Editing a nanobody against a Rotaria importin domain

How does a nanobody hold on to a mostly helical surface where oily side chains lie among charged and polar ones? It has to cover the leucines, the isoleucine and the phenylalanine while leaving their polar neighbours either water or a hydrogen-bonding partner. That is the problem posed by our site on an importin N-terminal domain-containing protein from Rotaria.

The target sequence, possibly one domain of the protein: MATDGLINILERTVTGSQADLENARNFLAKAGEQNLSELLKQLSDILITATNNPTARAQAALQLKNALYSREDTVKQLYQERWLNISENIRNHIKTNVKFI

The starting nanobody: QVQLQESGGGLVQPGGSLRLSCTASESISSFLAIGWYRQISGKERELVARIWVVVSGEDYSDSVKGRFTITRDNTKNTVYLQMNSLKRGDTAVYYCNAQIIRRGSFRDIWGQGTQVTVSS

Predicted starting complex, target first:
């Protein structure tokens, strides 16, 4: 289950001061460096949970898309490799949740 | 209002060990991150070690990797810094820090600091 902390961070990516926006973006980037599989799992849980506010769900979808897909060819291979390094169990969990996008 | 109380500082000889404690007035599970910074005299405050609560990760500065270990005990709302193989360069005031969101804004909450002195 996603933490309230991540939901609050996602809300700060669209509401708050410019400093809060930068702090939220930096926190998300650092969280992905520390534990990508847990971050992606929680984002997918936020997205699928209908009781979360629409802003948090929309930002979860955007962060998932940005973490999984790139239009730049030089980055696509890196993203595929880091996705395959996530355990199959967690990958299946994320895939199941994202089907509802 | 979140408060942080440090303890465990003191005087120790080079090669010795200390354990710092930081007890929070609220559940650590509600924080974004919690950890330790230090201020060496004449320098700016620097990260020592940090627990990422949101995604379960840990950061260490390069100068303490392999010597310091951060852990937490959620039942006591406490984070610990085990400091081994202490050097004179580790002499500093050590501050507990929590990163939180309150009333829609990012906040850094600081403890009062605890002095660690490594001297023969």
């Amino acid at each position: 289950m996603a933490t309230d902390g991540l939901i609050n961070i996602l809300e700060r990516t669209v509401t708050g001061s410019q400093a809060d926006l930068e702090n939220a973006r930096n926190f998300l980037a650092k969280a992905g460096e520390q534990n990508l599989s847990e971050l992606l799992k929680q984002l997918s849980d936020i997205l699928i949970t209908a009781t979360n506010n629409p802003t948090a769900r929309a930002q979860a979808a955007l962060q998932l898309k940005n973490a999984l897909y790139s239009r730049e060819d030089t980055v696509k291979q890196l993203y595929q490799e880091r996705w395959l390094n996530i355990s199959e169990n967690i990958r299946n969990h994320i895939k199941t949740n994202v089907k509802f996008i | 209002q979140v408060q942080l109380q440090e303890s465990g500082g003191g005087l120790v000889q080079p090669g010795g060990s200390l354990r710092l404690s930081c007890t929070a007035s609220e559940s650590i599970s509600s924080f974004l991150a919690i950890g330790w910074y230090r201020q060496i005299s004449g320098k700016e405050r620097e990260l020592v070690a940090r627990i990422w609560v949101v995604v379960s990760g840990e950061d260490y500065s390069d100068s303490v990797k392999g010597r310091f270990t951060i852990t937490r005990d959620n039942t006591k709302n406490t984070v610990y810094l085990q400091m081994n193989s202490l050097k004179r360069g580790d002499t500093a005031v050590y501050y507990c820090n929590a990163q939180i969101i309150r009333r829609g804004s990012f906040r850094d909450i600081w403890g009062q600091g605890t002095q660690v002195t490594v001297s023969s």

Every structure and every change in binding here is a model's prediction, not a measurement. Residues are numbered sequentially along each chain, with no antibody scheme.

At the start, the nanobody's CDR1 reaches the target around Ile9 and Phe27, CDR2 covers the patch from Phe27 toward Leu39, and CDR3 lies near Arg12 and Asp20. Each design is made from the running best and compared with it.

We begin with Val54→Ile in CDR2. The valine rests against the target's Gly5, Leu6 and Phe27, and its backbone hydrogen-bonds to Gln42. Computed binding goes down. The model cannot place this variant reliably, so we can only infer that the site has little room for an extra carbon.

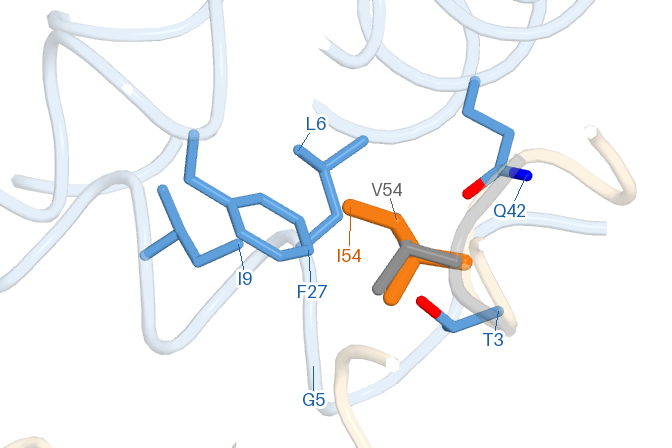
Val54→Ile, with the old side chain gray, the new one orange, and target residues, including Gly5, Leu6, Phe27 and Gln42, blue. The close-ups each come from a single predicted structure, whose polar contacts are dashed; the discussion ignores those that don't recur across predictions.

In CDR3, Phe106→Asn replaces a residue that lies against the target's Arg12, Asp20, Asn23 and Ala24, with a backbone hydrogen bond to Asp20. Computed binding goes down sharply, and no dependable complex emerges. Even polar side chains offer carbon surface to a ring, and a small amide probably cannot cover it.

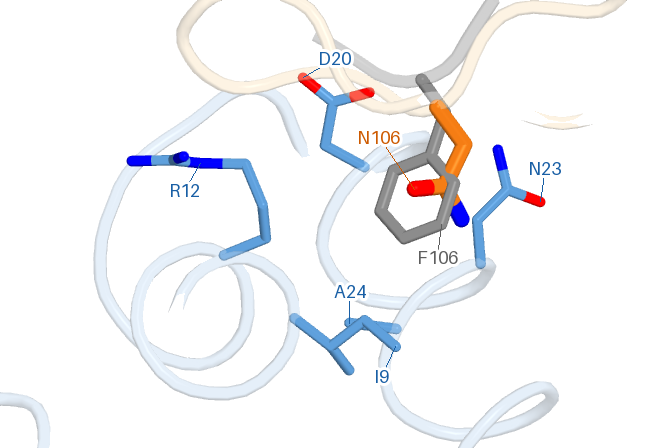
Phe106→Asn, laid onto the earlier pose, beside the target's Arg12, Asp20, Asn23 and Ala24.

Nearby, Gly104→Trp puts a large side chain on a residue whose backbone hydrogen-bonds to the target's Arg12. The result is a large drop in computed binding. With no trustworthy structure, two explanations remain open: the indole may collide with the helix, or the loop may need a bend that glycine makes easily.

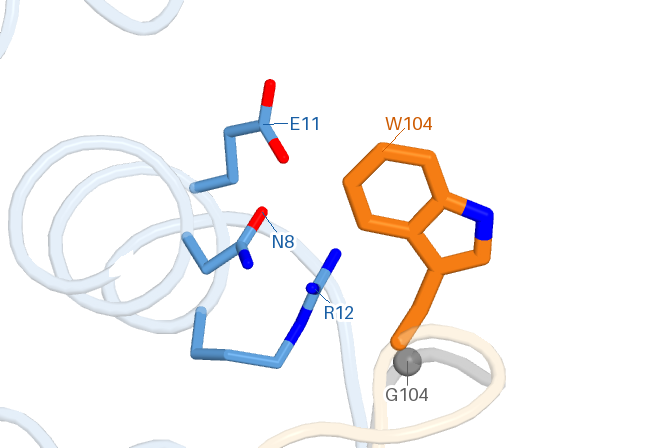
Gly104→Trp, laid onto the earlier pose, near the target's Asn8, Glu11 and Arg12.

Val55→Leu takes us back to CDR2. This valine touches the target's Ala31, Asn35 and Leu39, and its backbone hydrogen-bonds to Asn35. Computed binding goes down, and the nanobody's placement becomes uncertain. Leucine is also oily, but it branches farther from the backbone, so the likely trouble is shape.

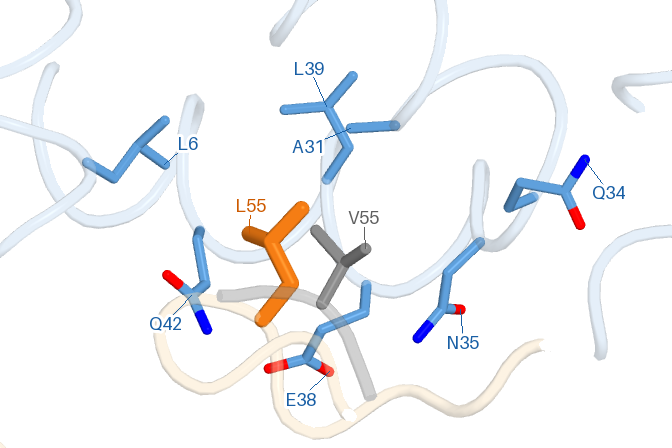
Val55→Leu among the target's Ala31, Asn35, Glu38 and Leu39.

In CDR1, Leu32→Pro changes a side chain that meets the target's Gly5, Ile9 and Phe27. This design lowers computed binding and yields no reliable contacts. Proline restricts the backbone and lacks an amide hydrogen, which may distort the loop.

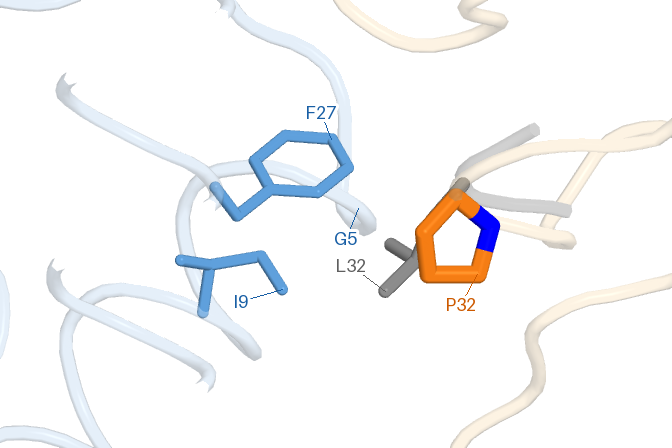
Leu32→Pro facing the target's Gly5, Ile9 and Phe27.

Still working from the starting nanobody, we come to Ser56→Asn in CDR2, where the serine only grazes the target's Asn35. Computed binding goes up, and this design becomes the running best. The asparagine has just as little contact with Asn35. The nanobody's Val55 now reaches the target's Glu38, while its Asp59, Gly104 and Ser105 lose hydrogen bonds to the target's Gln34, Arg12 and Asp20, respectively. These contacts do not readily explain the gain.

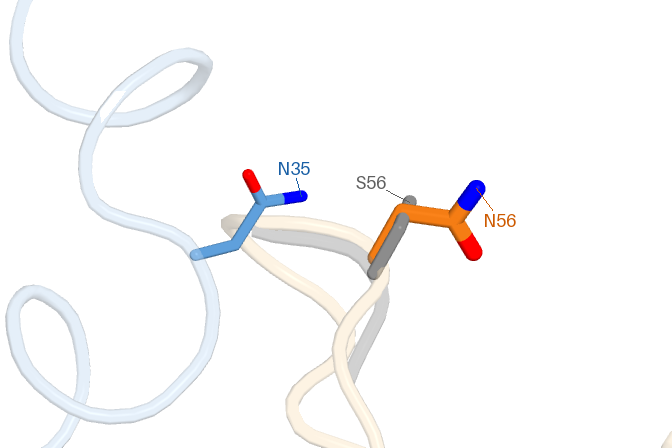
Ser56→Asn next to the target's Asn35.

With Asn56 carried forward, Val55→Thr alters the valine now nestled among the target's Ala31, Asn35, Glu38 and Leu39. Computed binding falls steeply, leaving no convincing arrangement of the pair. Threonine has nearly valine's shape but trades a methyl for a hydroxyl, which suggests that burying a polar group here is costly.

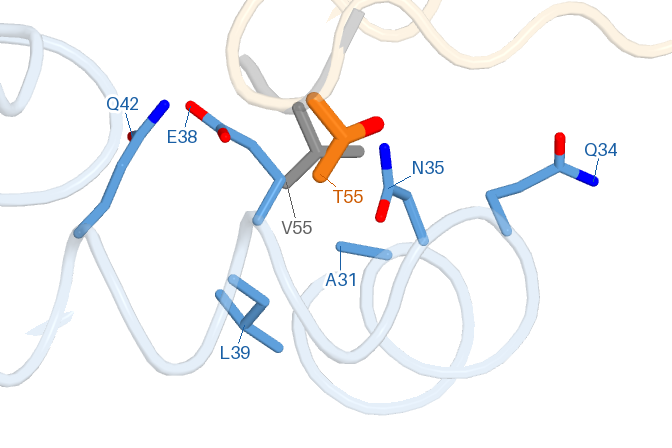
Val55→Thr with the target's Ala31, Asn35, Glu38 and Leu39.

Phe106→Gly removes the side chain that covers the target's Arg12, Asp20, Asn23 and Ala24. Computed binding goes far down. The model settles on no clear complex, plausibly because glycine both vacates that surface and loosens CDR3.

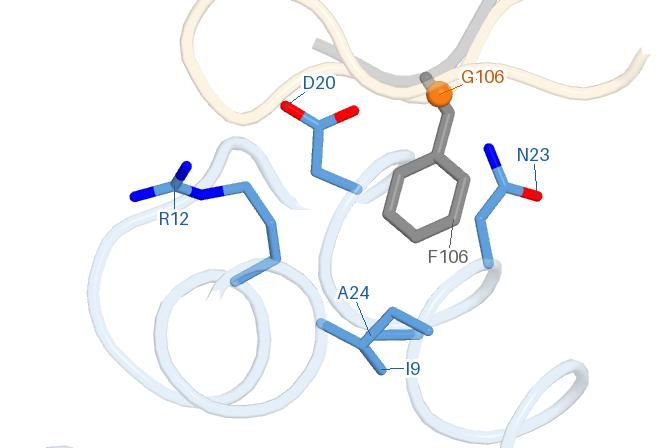
Phe106→Gly, laid onto the earlier pose, by the target's Arg12, Asp20, Asn23 and Ala24.

Val55→Ile adds a carbon to the side chain facing the target's Ala31, Asn35, Glu38 and Leu39. Computed binding stays about level, so the running best keeps valine. Isoleucine preserves those contacts and the backbone hydrogen bond, and also touches the target's Gln34. Set beside leucine and threonine, it suggests that this position needs to be both nonpolar and branched at the beta carbon, next to the backbone.

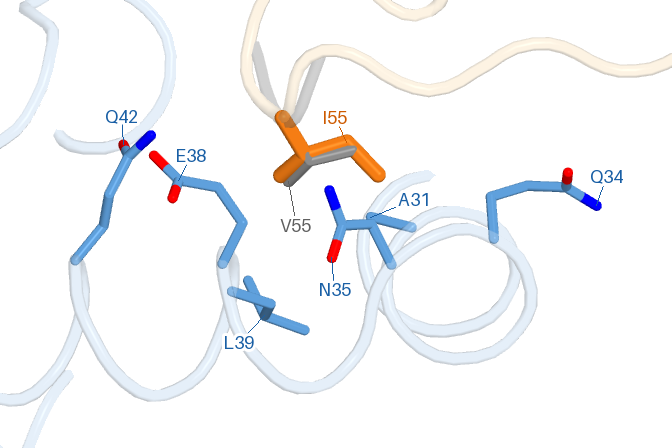
Val55→Ile among the target's Ala31, Gln34, Asn35, Glu38 and Leu39.

Next door, Val54→Gln changes the residue that contacts the target's Gly5, Leu6 and Phe27 and bonds through its backbone to Gln42. Computed binding goes down a long way, with no secure placement. Glutamine is longer than valine and also polar, so a snug, oily site would explain why both it and isoleucine fall short.

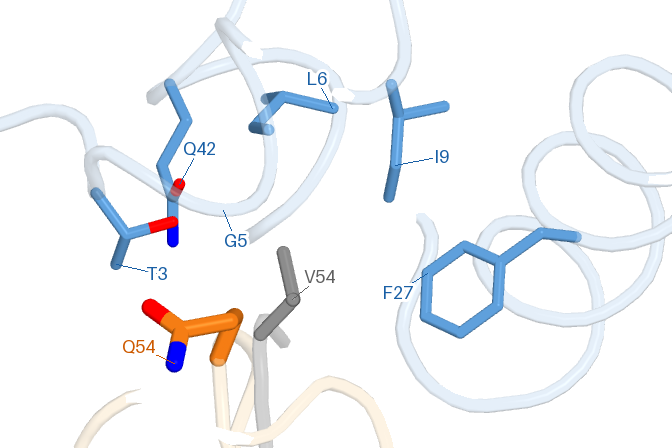
Val54→Gln, laid onto the earlier pose, near the target's Gly5, Leu6, Phe27 and Gln42.

Phe106→Tyr adds a hydroxyl to the ring lying against the target's Arg12, Asp20, Asn23 and Ala24. The loss in computed binding is large, and the predicted complex is too uncertain to read. An aromatic ring alone is apparently not enough. Perhaps its tip sits where a hydroxyl finds neither room nor a partner.

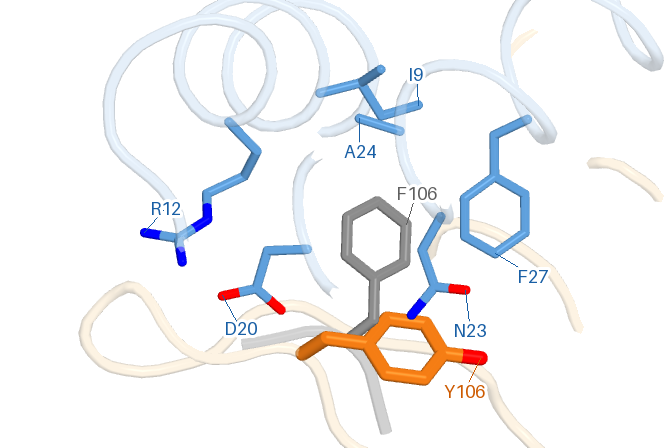
Phe106→Tyr with the target's Ile9, Arg12, Asp20, Asn23, Ala24 and Phe27.

Gly57→Ala adds a methyl at a CDR2 position that has no consistent contact with the target. Computed binding goes up, and Ala57 joins Asn56 in the running best. The alanine touches the target's Gln34. The nanobody's Trp52 also reaches the target's Ala31, and Gly104 regains its backbone hydrogen bond to the target's Arg12. The methyl may both add packing and steady the loop.

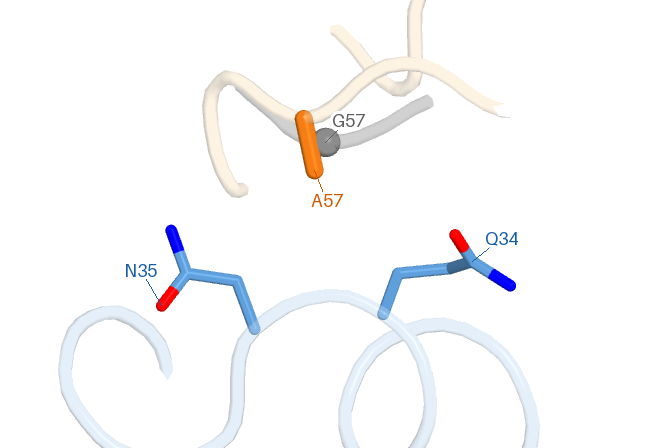
Gly57→Ala beside the target's Gln34 and Asn35.

Asp59→Glu lengthens an acidic CDR2 side chain that now leans on the target's Gln34. Computed binding is essentially unchanged, and aspartate stays. Glutamate offers the same charge to the same neighbour, so the extra reach seems to add little.

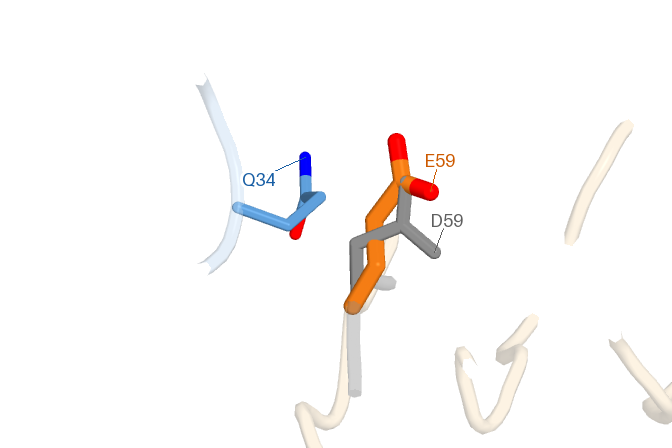
Asp59→Glu next to the target's Gln34.

Trp52→Leu puts a smaller side chain in place of a CDR2 indole that spans the target's Phe27, Lys30, Ala31 and Gln34. Up goes computed binding, and Leu52 is carried forward. Leucine keeps all those neighbours except Ala31. The nanobody's Asp59 shifts from the target's Gln34 to Lys30, and Phe106 gains packing against the target's Asp20. Less bulk may let the surrounding loops settle more comfortably.

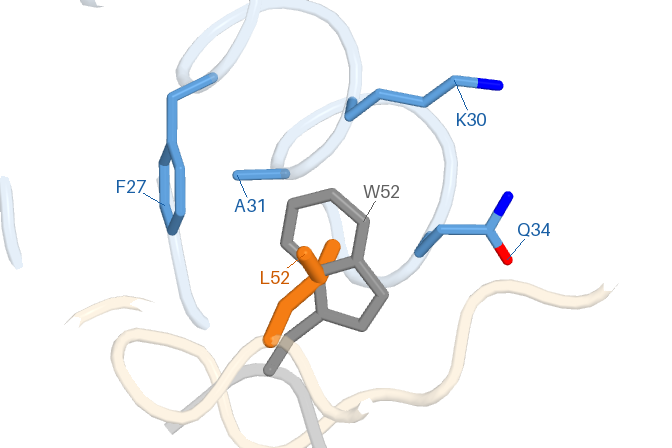
Trp52→Leu facing the target's Phe27, Lys30, Ala31 and Gln34.

Phe106→Ile swaps the ring for a branched hydrocarbon. The phenylalanine contacts the target's Arg12, Asp20, Asn23 and Ala24, with a backbone hydrogen bond to Asp20. Computed binding goes down, so the edit is dropped. The nanobody docks differently, with Ile106 against the target's Ala58 and Ile101. Oiliness alone does not seem to hold the original arrangement, which probably relies on the flat ring.

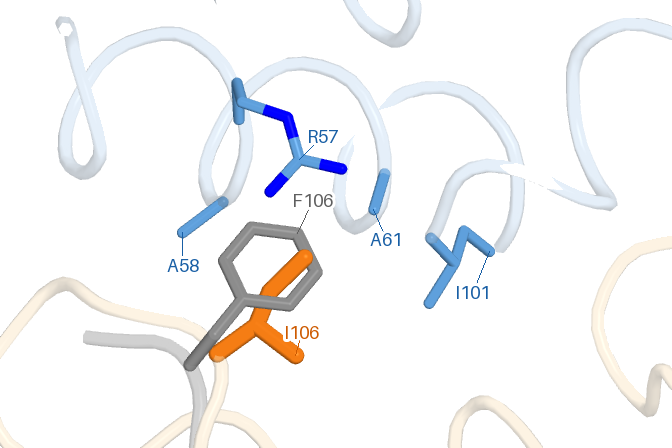
Phe106→Ile, with the old binder laid onto the new pose, near the target's Arg57, Ala58, Ala61 and Ile101.

Leu32→Thr brings a smaller, more polar residue to where leucine meets the target's Gly5, Ile9 and Phe27. Computed binding holds about steady, and the running best keeps leucine. Threonine retains Ile9 and Phe27 but gives up Gly5. The nanobody's Val54 picks up the target's Ile9, while Asp59 leaves the target's Lys30. This tolerance suggests that proline's problem lies in the backbone more than in side-chain size.

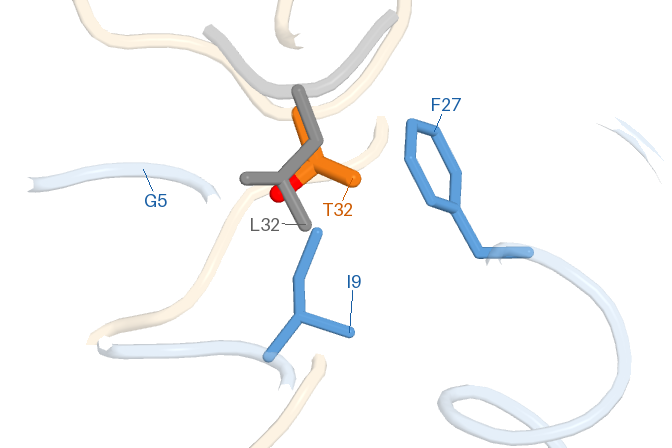
Leu32→Thr with the target's Gly5, Ile9 and Phe27.

The best design overall carries Trp52→Leu + Ser56→Asn + Gly57→Ala, all in CDR2. Its computed binding is far above the start's, and its interface is predicted with confidence.

Its sequence: QVQLQESGGGLVQPGGSLRLSCTASESISSFLAIGWYRQISGKERELVARILVVVNAEDYSDSVKGRFTITRDNTKNTVYLQMNSLKRGDTAVYYCNAQIIRRGSFRDIWGQGTQVTVSS

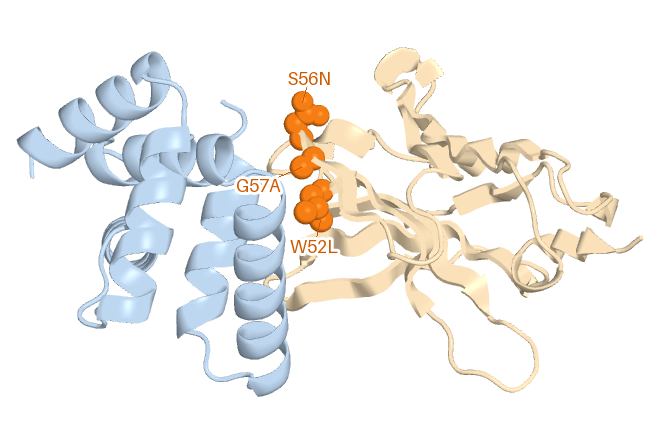
The final complex, with the target pale blue, the nanobody pale orange, and the changed side chains Leu52, Asn56 and Ala57 as orange spheres.

So what does this target want from a binder? The predictions favor closely fitted nonpolar side chains. The nanobody's Leu32, Leu52 and Val54 gather around the target's Phe27, Val55 covers the target's Ala31 and Leu39, and Phe106 lies between the target's Arg12 and Ala24. The nanobody's Ile101, never edited, rests on the target's Asn8 and Ile9. Hydrogen bonds come mostly from the nanobody's backbone, at positions 54, 55, 104 and 106, with Ser105 adding one to the target's Asp20.

On the binder, the predictions favor phenylalanine at 106, valine at 54, valine or isoleucine at 55, and glycine at 104. They prefer leucine to tryptophan at 52, asparagine to serine at 56, and alanine to glycine at 57, while accepting threonine at 32 and either acid at 59. They argue against proline at 32, tryptophan at 104, extra length at 54, leucine at 55, polar groups at either valine, and every replacement tried for Phe106, even one as modest as tyrosine.